# Mutating a nanobody against an Endozoicomonas OB-fold protein

The target is a bacterial OB-fold domain-containing protein from Endozoicomonas.

Target sequence: MKGLFFSGLCLLSLPAFSENYFPLPSPVASSEAHDYKKQSIDQVIEKSDDEELVRLSGQIIKKLKCSTYLFRDKTGEIQIQIEDDDIPQKGLLFGSPTIIKGEVTKNPSKPIVVEAEKIRYIF

Starting nanobody, numbered sequentially rather than by an antibody scheme: QVQLVESGGGLVQPGGSLRLSCAASGFTFSSKAMSWVRQAPGEGFEWVSSISPGGETKDGDSAKGRFTTSRDDAKNTLYLQMSNLQPEDTGVYYCATSNEEEEPGSLDSWGQGTQVTVSS

Predicted starting complex, target first:
């Protein structure tokens, strides 16, 4: 389930073991560490596309509801979604300078969310 | 084996002061950033402050102006001087550090904590 080859298990419907693991097309696969574009919250809201990979720098302020948190930087606030498996056993650290790497989800009928994939505190 | 042991907590009246210590062992203390984190009853963890290997501090909003973080690398000890304590400062105070220097992502090693209670 680690990101790279298989999500979640379920399953997935198809027989498809499309997961026959070809080597990734590029050993610049380390580029996974460089796929995230640095953006401020207002830039994400104004011009990021759905499914775009972004790197935010700010603070986690509070939990809003299950798996959803408020994240703030100097330009605004945005909802981030953090799966329980990505939360340390001690829990999230509120108020700390934090980098979030994740994927933008834009749906016209809902608030914009960044689905967090990595969380890093800056000390 | 990393070990962090906090001490110095206790019961104080509002406006009072306490000095917390964290004795560290099992790693090169002088090369690691150290943090203070607290947890009030029934709440999540709140970052209080951090101090770099070079002694530069960063303070969370609750600590600015009232708490001073310092380190003594010769004694492998982290300190938190707290002043003008208020009931909202009540909680368990932990020292913590990360296991990874180049990819810090979480506070991986924590002490058991020391209780601070501010009550009149």
């Amino acid at each position: 389930m680690k990101g790279l080859f298989f999500s979640g298990l379920c399953l997935l419907s198809l027989p498809a073991f499309s997961e026959n693991y070809f080597p990734l097309p590029s050993p610049v696969a380390s580029s996974e560490a460089h796929d995230y574009k640095k953006q401020s919250i207002d830039q994400v809201i104004e011009k990021s596309d759905d499914e775009e990979l972004v790197r935010l720098s700010g603070q986690i302020i509070k939990k809003l509801k299950c798996s959803t948190y408020l994240f703030r930087d100097k330009t605004g606030e945005i909802q981030i979604q953090i799966e329980d498996d990505d939360i340390p056993q001690k829990g999230l650290l509120f108020g700390s300078p934090t980098i979030i790497k994740g994927e933008v989800t834009k749906n016209p009928s809902k608030p914009i969310v960044v689905e967090a994939e990595k969380i890093r505190y800056i000390f | 084996q990393v070990q962090l042991v906090e001490s110095g907590g206790g019961l104080v009246q509002p406006g009072g002061s306490l000095r917390l210590s964290c004795a560290a062992s099992g790693f090169t203390f002088s090369s690691k950033a150290m943090s203070w984190v607290r947890q009030a009853p029934g709440e999540g963890f709140e970052w209080v402050s951090s101090i770099s290997p070079g002694g530069e501090t960063k303070d969370g909003d609750s600590a600015k102006g009232r708490f001073t973080t310092s380190r003594d690398d010769a004694k492998n000890t982290l300190y938190l001087q707290m002043s003008n304590l208020q009931p909202e400062d009540t909680g368990v105070y932990y020292c913590a550090t990360s296991n990874e220097e180049e990819e810090p992502g979480s506070l991986d090693s924590w002490g058991q904590g020391t209780q601070v209670t501010v009550s009149s």

All structures and binding changes here are computed predictions, not measurements.

## Trial 1: L107W

Leu107, in the binder's CDR3 loop, rests against target Phe123. How would binding shift if the binder took on L107W?

Prediction: It would probably stay about the same. Trp107 keeps the Phe123 contact and reaches target Tyr121, but the extra aromatic surface brings no evident benefit. The starting design remains the parent sequence, the one used for the next mutations.

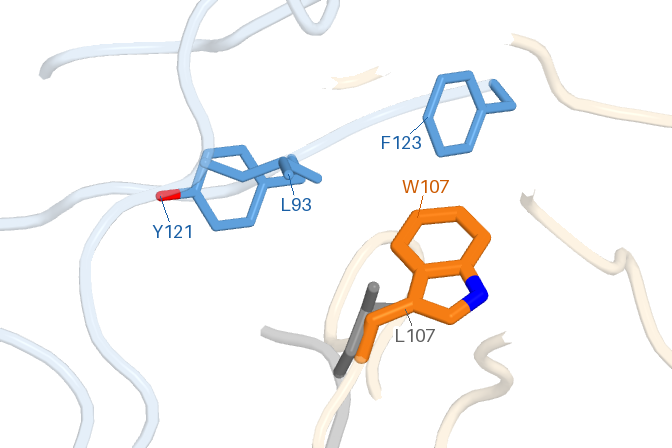
L107W beside target Leu93, Tyr121 and Phe123, with the old side chain gray, the new one orange and target residues blue. The close-ups each come from a single predicted structure, whose polar contacts are dashed; the discussion ignores those that don't recur across predictions.

## Trial 2: S50A, G105F and S106L

Ser50 in CDR2 contacts target Phe123. In CDR3, Gly105 grazes target Arg120 and Tyr121, while Ser106 has no steady partner. Would the S50A, G105F, S106L variant lose grip on the target?

Prediction: Yes, its modelled grip would loosen greatly. No reliable binding arrangement emerges, so contacts cannot show which mutation is responsible.

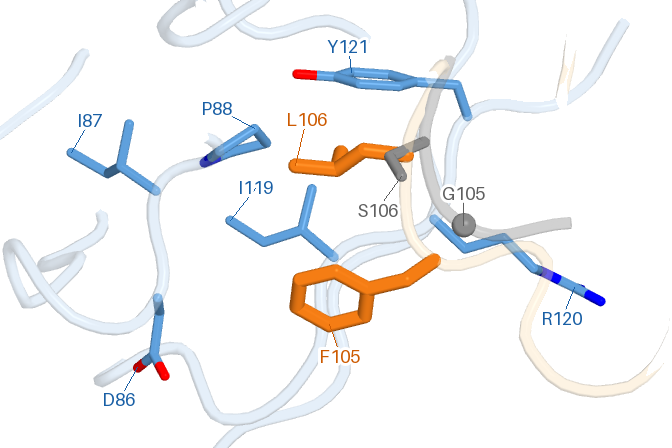
G105F and S106L overlaid on the parent pose, near target Pro88, Arg120 and Tyr121.

## Trial 3: S35G, G105R and L107F

Binder Ser35, in CDR1, brushes target Phe123, which binder Leu107 meets more fully. Binder Gly105 lies near target Arg120 and Tyr121. Does the S35G, G105R, L107F variant retain, exceed or fall short of the parent sequence's binding?

Prediction: It is expected to fall short, and its placement is uncertain. An arginine near target Arg120 might be repelled, but this trial does not isolate that effect.

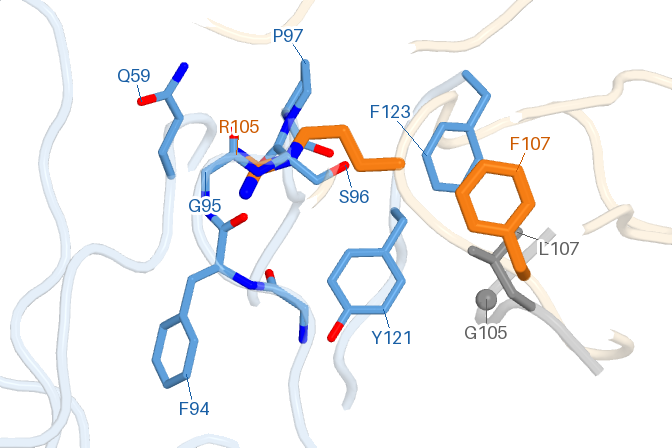
G105R and L107F overlaid on the parent pose, with target Leu93, Tyr121 and Phe123.

## Trial 4: G105Y

With no side chain, binder Gly105 only skims target Arg120 and Tyr121. Does G105Y leave binding unchanged?

Prediction: Yes, computed binding is essentially unchanged. Tyr105 lies against target Ile119, Arg120 and Tyr121, and binder Ser98 gains contact with target Phe123. A large ring evidently fits in this pose, yet added contacts need not make a better design.

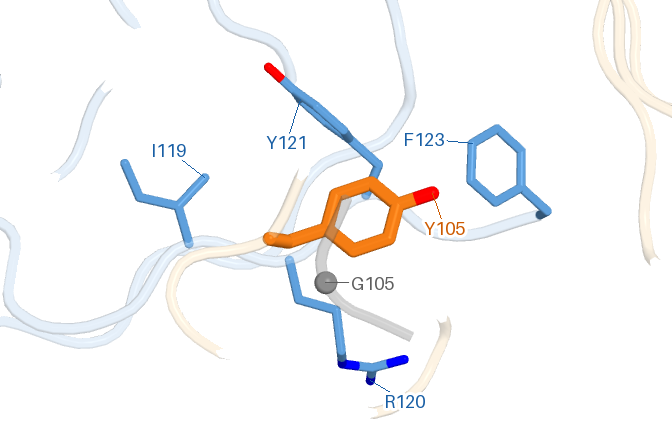
G105Y with target Ile119, Arg120, Tyr121 and Phe123.

## Trial 5: E100G, E101D and G105A

Binder Glu100 and Glu101, in CDR3, make no lasting contact, and Gly105 just reaches target Arg120 and Tyr121. Is the E100G, E101D, G105A variant predicted to be the better binder?

Prediction: No, it is predicted to be comparable. Ala105 sits more closely against those two target residues, while Gly100 and Asp101 stay unengaged. The mutations are not kept.

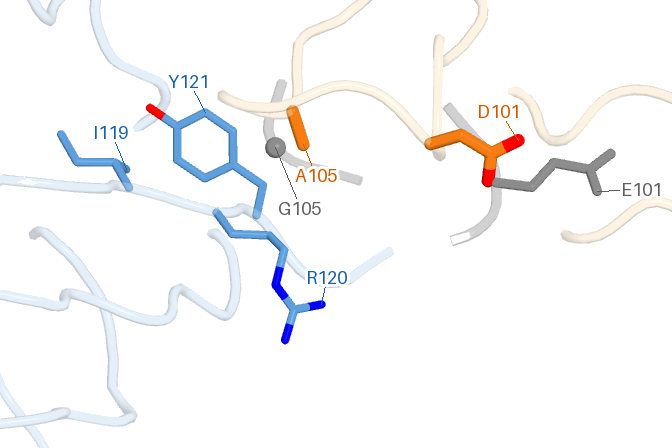
G105A and E101D with target Ile119, Arg120 and Tyr121.

## Trial 6: K58H

Binder Lys58, in CDR2, lightly touches target Phe123. How would binding shift with K58H?

Prediction: It would likely weaken. There is no dependable pose to inspect, but histidine is shorter and mostly uncharged, so it may lack the reach or charge that suits this end of the target chain.

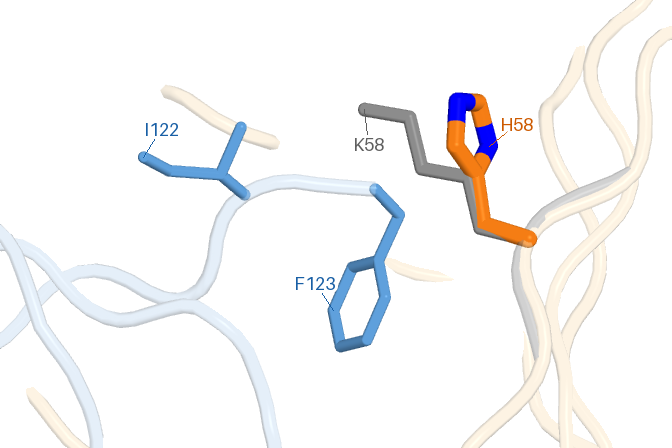
K58H overlaid on the parent pose, beside target Ile122 and Phe123.

## Trial 7: P104V

Binder Pro104, in CDR3, makes glancing contact with target Arg120 and Tyr121. If the P104V variant were made, would it lose grip?

Prediction: Yes, its predicted grip would loosen. The complex is too uncertain to explain why, though valine's branched side chain may favor an unsuitable loop shape.

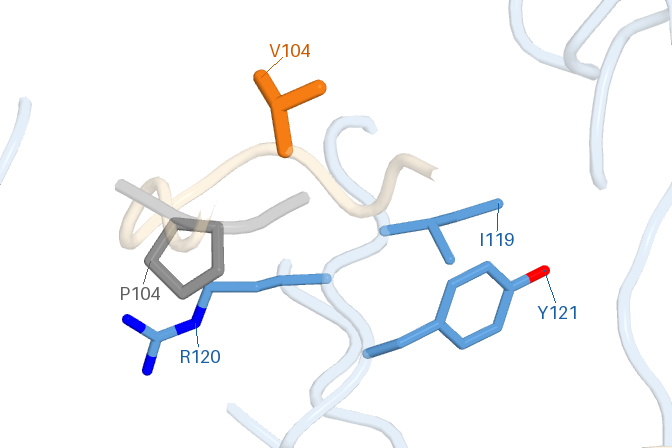
P104V overlaid on the parent pose, near target Ile119, Arg120 and Tyr121.

## Trial 8: S35R, S50V and G105Y

Binder Ser35 grazes target Phe123, and Ser50 presses against it. Binder Gly105 skims target Arg120 and Tyr121. With S35R, S50V and G105Y, does binding match, exceed or fall short of the parent sequence's?

Prediction: Computed binding falls far short, with no trustworthy pose. Since G105Y alone is tolerated, suspicion falls on the serine replacements, which may crowd Phe123.

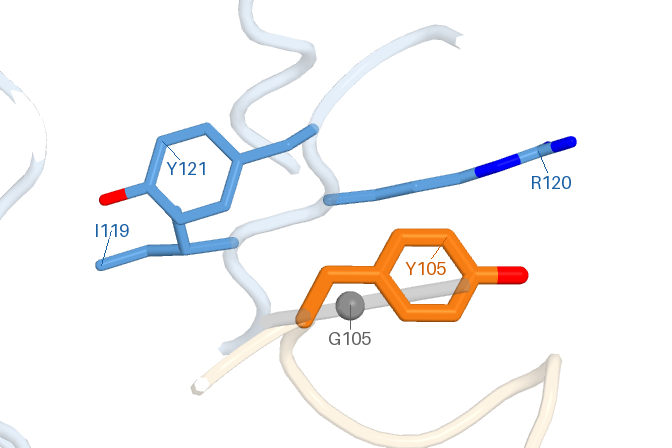
G105Y with target Ile119, Arg120 and Tyr121.

## Trial 9: L107M

Binder Leu107 makes a hydrophobic contact with target Phe123. Does L107M leave binding unchanged?

Prediction: No, predicted binding goes down, and the binder cannot be placed reliably. Because tryptophan is tolerated here, methionine's flexibility is a more plausible cause than its size.

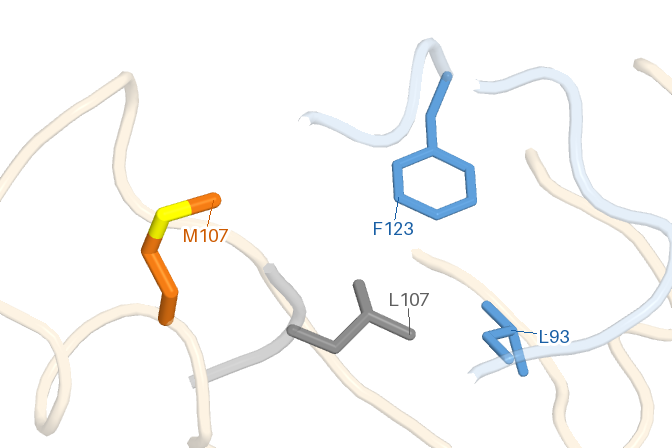
L107M overlaid on the parent pose, beside target Leu93 and Phe123.

## Trial 10: K58R, P104D and G105A

Binder Lys58 brushes target Phe123, as binder Pro104 and Gly105 do target Arg120 and Tyr121. Is the K58R, P104D, G105A variant predicted to bind better?

Prediction: No, it is predicted to be about equal. Arg58 hydrogen-bonds to the backbone of target Ile122 and leans on Phe123. Asp104 has no steady partner, and Ala105 makes only light contact. Binder Trp47 and Ser98 gain contacts with target Gly95 and Phe123, respectively. Gains and losses may cancel, and the parent sequence stays.

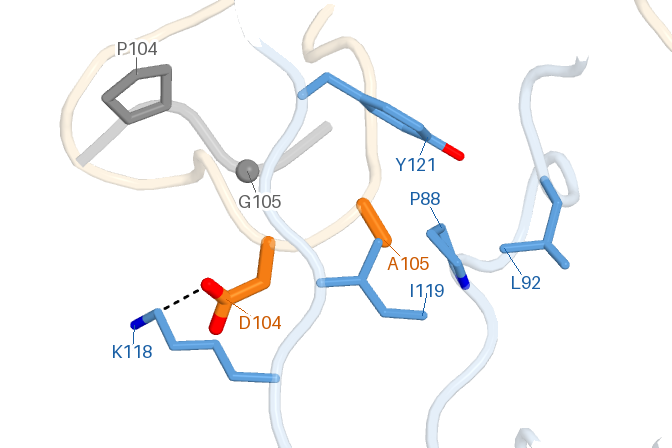
G105A and P104D near target Lys118, Ile119 and Tyr121, with the old binder overlaid on the new pose.

## Trial 11: K58R, P104A and L107F

Target Phe123 meets binder Leu107 closely and binder Lys58 faintly, while binder Pro104 grazes target Arg120 and Tyr121. How would binding shift with K58R, P104A and L107F?

Prediction: It would likely weaken, with no reliable contacts to explain the loss. Both variants containing L107F have fared worse, but neither tests it alone.

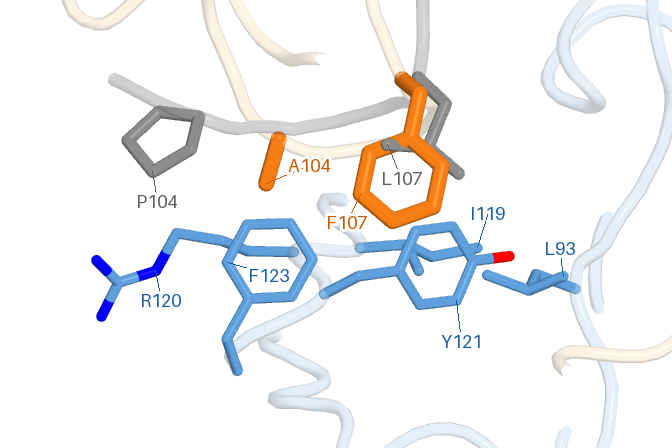
L107F and P104A with target Leu93, Arg120, Tyr121 and Phe123.

## Trial 12: E101D, P104G and S106T

Binder Glu101 and Ser106 lack steady partners, and Pro104 only skims target Arg120 and Tyr121. Would the E101D, P104G, S106T variant lose grip?

Prediction: No, its modelled grip would tighten, and it becomes the parent sequence. Thr106 settles against target Arg120, Asp101 just reaches that arginine, and Gly104 keeps proline's light contacts. The unchanged binder Glu103 gains salt bridges to target Lys101 and Lys118. In the framework, Phe45 gains contact with target Gly91, while Trp47 loses target Leu93, Ser96 and a backbone hydrogen bond to Phe94.

Glycine may let CDR3 bend so that its acidic residues face the target's basic patch, although the credit belongs to the three mutations together.

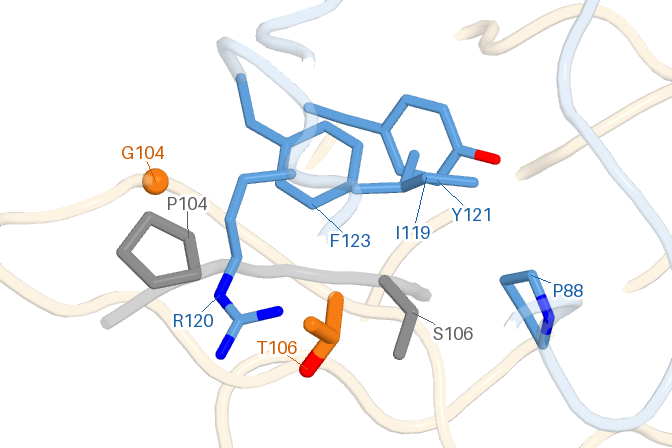
P104G and S106T with target Ile119, Arg120 and Tyr121.

## Trial 13: L107M

In the new parent sequence, binder Leu107 contacts both target Leu93 and Phe123. Does the L107M variant retain, exceed or fall short of this parent's binding?

Prediction: It is expected to fall short. Met107 keeps both partners. Binder Trp47 regains its hydrogen bond to target Phe94 and contacts Ser96 and Pro97, but loses Phe123. These exchanges do not clearly explain the result, though a second setback with methionine suggests that leucine's shape fits better.

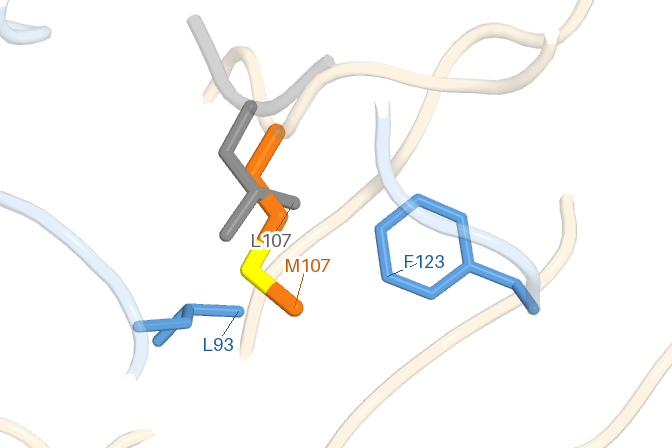
L107M with target Leu93 and Phe123.

## Trial 14: G105A

Binder Gly105 now forms a backbone-to-backbone hydrogen bond with target Tyr121. Does G105A leave binding unchanged?

Prediction: No, predicted binding goes up, and G105A joins the parent sequence. Ala105 keeps the hydrogen bond and adds contact with target Phe123. Binder Trp47 recovers target Leu93, Ser96 and the backbone bond to Phe94.

The methyl group probably fills a small space and steadies the loop. G105A brought no net gain within the combinations of trials 5 and 10, so its value may depend on the rearranged CDR3.

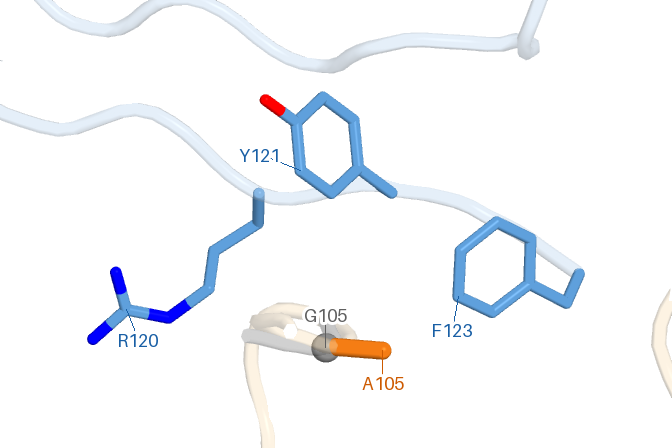
G105A with target Arg120, Tyr121 and Phe123.

## Trial 15: K58L, G104D and T106L

Binder Lys58 now lies against target Phe123 and hydrogen-bonds to its backbone. Binder Gly104 brushes target Arg120, Tyr121 and Ile122, and binder Thr106 rests on Arg120. Is the K58L, G104D, T106L variant predicted to be the better binder?

Prediction: No, it is predicted to be far worse. Leu58 cannot make the side-chain hydrogen bond and merely grazes target Pro97. Asp104 makes only glancing contacts, while Leu106 meets target Arg120 and Tyr121. Salt bridges from binder Asp101 to target Arg120 and binder Glu103 to target Lys101 disappear. The lost polar interactions probably outweigh the new packing.

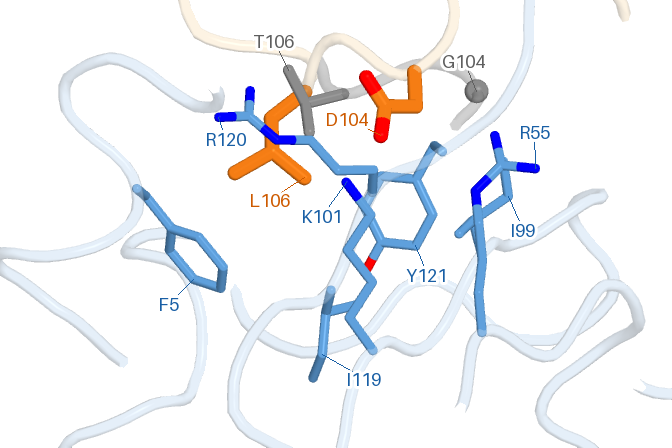
T106L and G104D near target Lys101, Arg120 and Tyr121, with the old binder overlaid on the new pose.

## Trial 16: S35W

Binder Ser35 has only faint contact with target Phe123. How would binding shift if the binder took on S35W?

Prediction: It would probably not shift appreciably. Trp35 skims target Leu93 and Ser96. Target Phe123 trades binder Trp47 and Ala105 for Ser52 and Glu56, while binder Leu107 trades target Leu93 for Tyr121. The packing seems redistributed without net benefit, and the mutation is not kept.

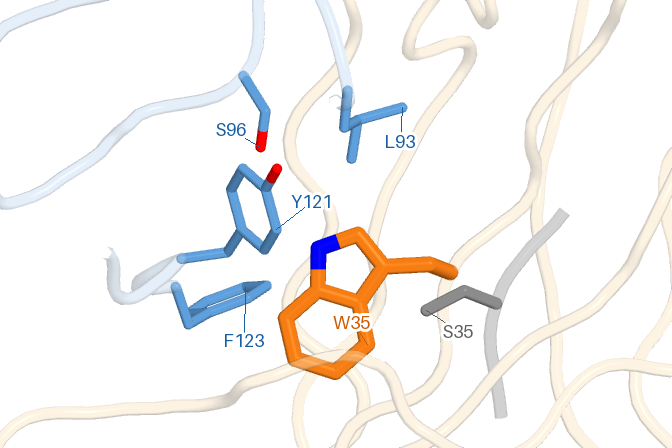
S35W with target Leu93, Ser96, Tyr121 and Phe123.

## Trial 17: E103D, G104R and A105Y

Binder Glu103 forms salt bridges with target Lys101 and Lys118, and binder Gly104 skims target Arg120 through Ile122. Binder Ala105 bonds to the backbone of target Tyr121 and contacts Phe123. Would the E103D, G104R, A105Y variant lose grip?

Prediction: Yes, its computed grip would loosen sharply. Tyr105 keeps the backbone bond and lies along target Tyr121 through Phe123, but the binder shifts. Asp103 makes neither salt bridge, Arg104 touches only lightly, and binder Asp101 and Thr106 let go of target Arg120. A shorter acid, a positive charge near a basic patch and added bulk could each contribute.

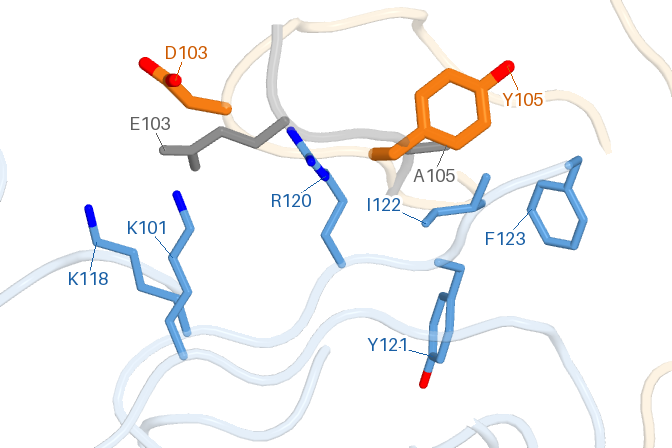
A105Y and E103D with target Lys101, Lys118, Arg120, Tyr121 and Phe123.

## Trial 18: S50Y, G104E and T106F

Binder Ser50 and Thr106 contact target Phe123 and Arg120, respectively, and binder Gly104 grazes target Arg120 through Ile122. Does the S50Y, G104E, T106F variant retain, exceed or fall short of the parent sequence's binding?

Prediction: It is expected to fall far short. Tyr50 still contacts target Phe123, Glu104 finds no steady partner, and Phe106 meets target Tyr121 instead of Arg120. The same salt bridges vanish as in trial 15, suggesting that larger residues at 104 or 106 may disturb the loop's alignment.

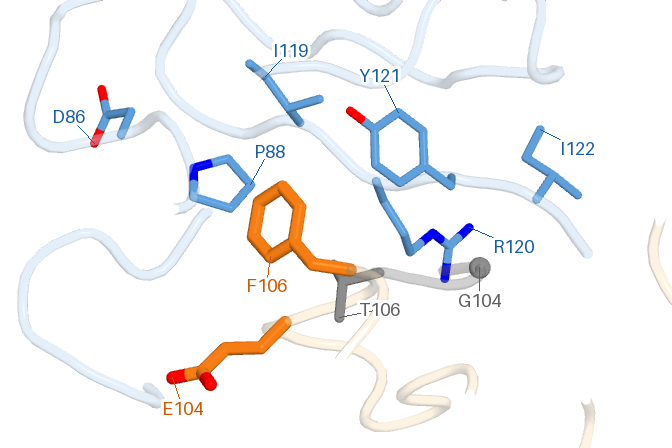
T106F and G104E with target Ile119, Arg120, Tyr121 and Ile122.

## What this target wants from a binder

The best design comes from trial 14. It carries E101D, P104G, G105A and S106T, and is predicted to bind far better than the start, with a confidently modelled interface.

Final sequence: QVQLVESGGGLVQPGGSLRLSCAASGFTFSSKAMSWVRQAPGEGFEWVSSISPGGETKDGDSAKGRFTTSRDDAKNTLYLQMSNLQPEDTGVYYCATSNEDEEGATLDSWGQGTQVTVSS

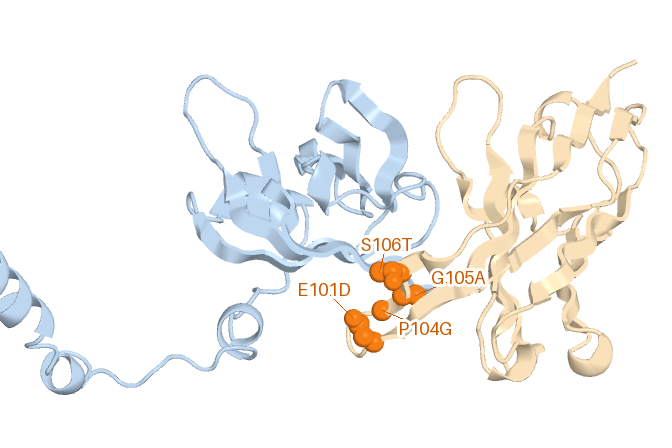
The whole final complex, with the target pale blue, the binder pale orange and side chains that differ from the start as orange spheres.

The predictions favor a hydrophobic framework surface against the target loop from Lys90 to Pro97. Binder Val37, Phe45, Trp47 and Trp110 supply it, with Phe45 and Trp47 also bonding to the backbone of target Phe94, although no trial varies these positions. Around target Phe123, the favored binder has leucine at 107, a long, positively charged hydrogen-bond donor at 58, and a small serine at 50.

Along the target's last strand, the predictions favor a compact, acidic CDR3. Binder Asp101 pairs with target Arg120, and binder Glu103 with target Lys101 and Lys118. Glycine at 104, alanine at 105 and threonine at 106 appear to support this arrangement.

They disfavor methionine at 107, histidine at 58 and valine at 104, each tested alone. Evidence against replacing Ser50, shortening Glu103 or enlarging Gly104 and Thr106 comes only from combinations. Once the salt bridges form, every variant that breaks them is predicted to bind far worse, even when it adds hydrophobic contact.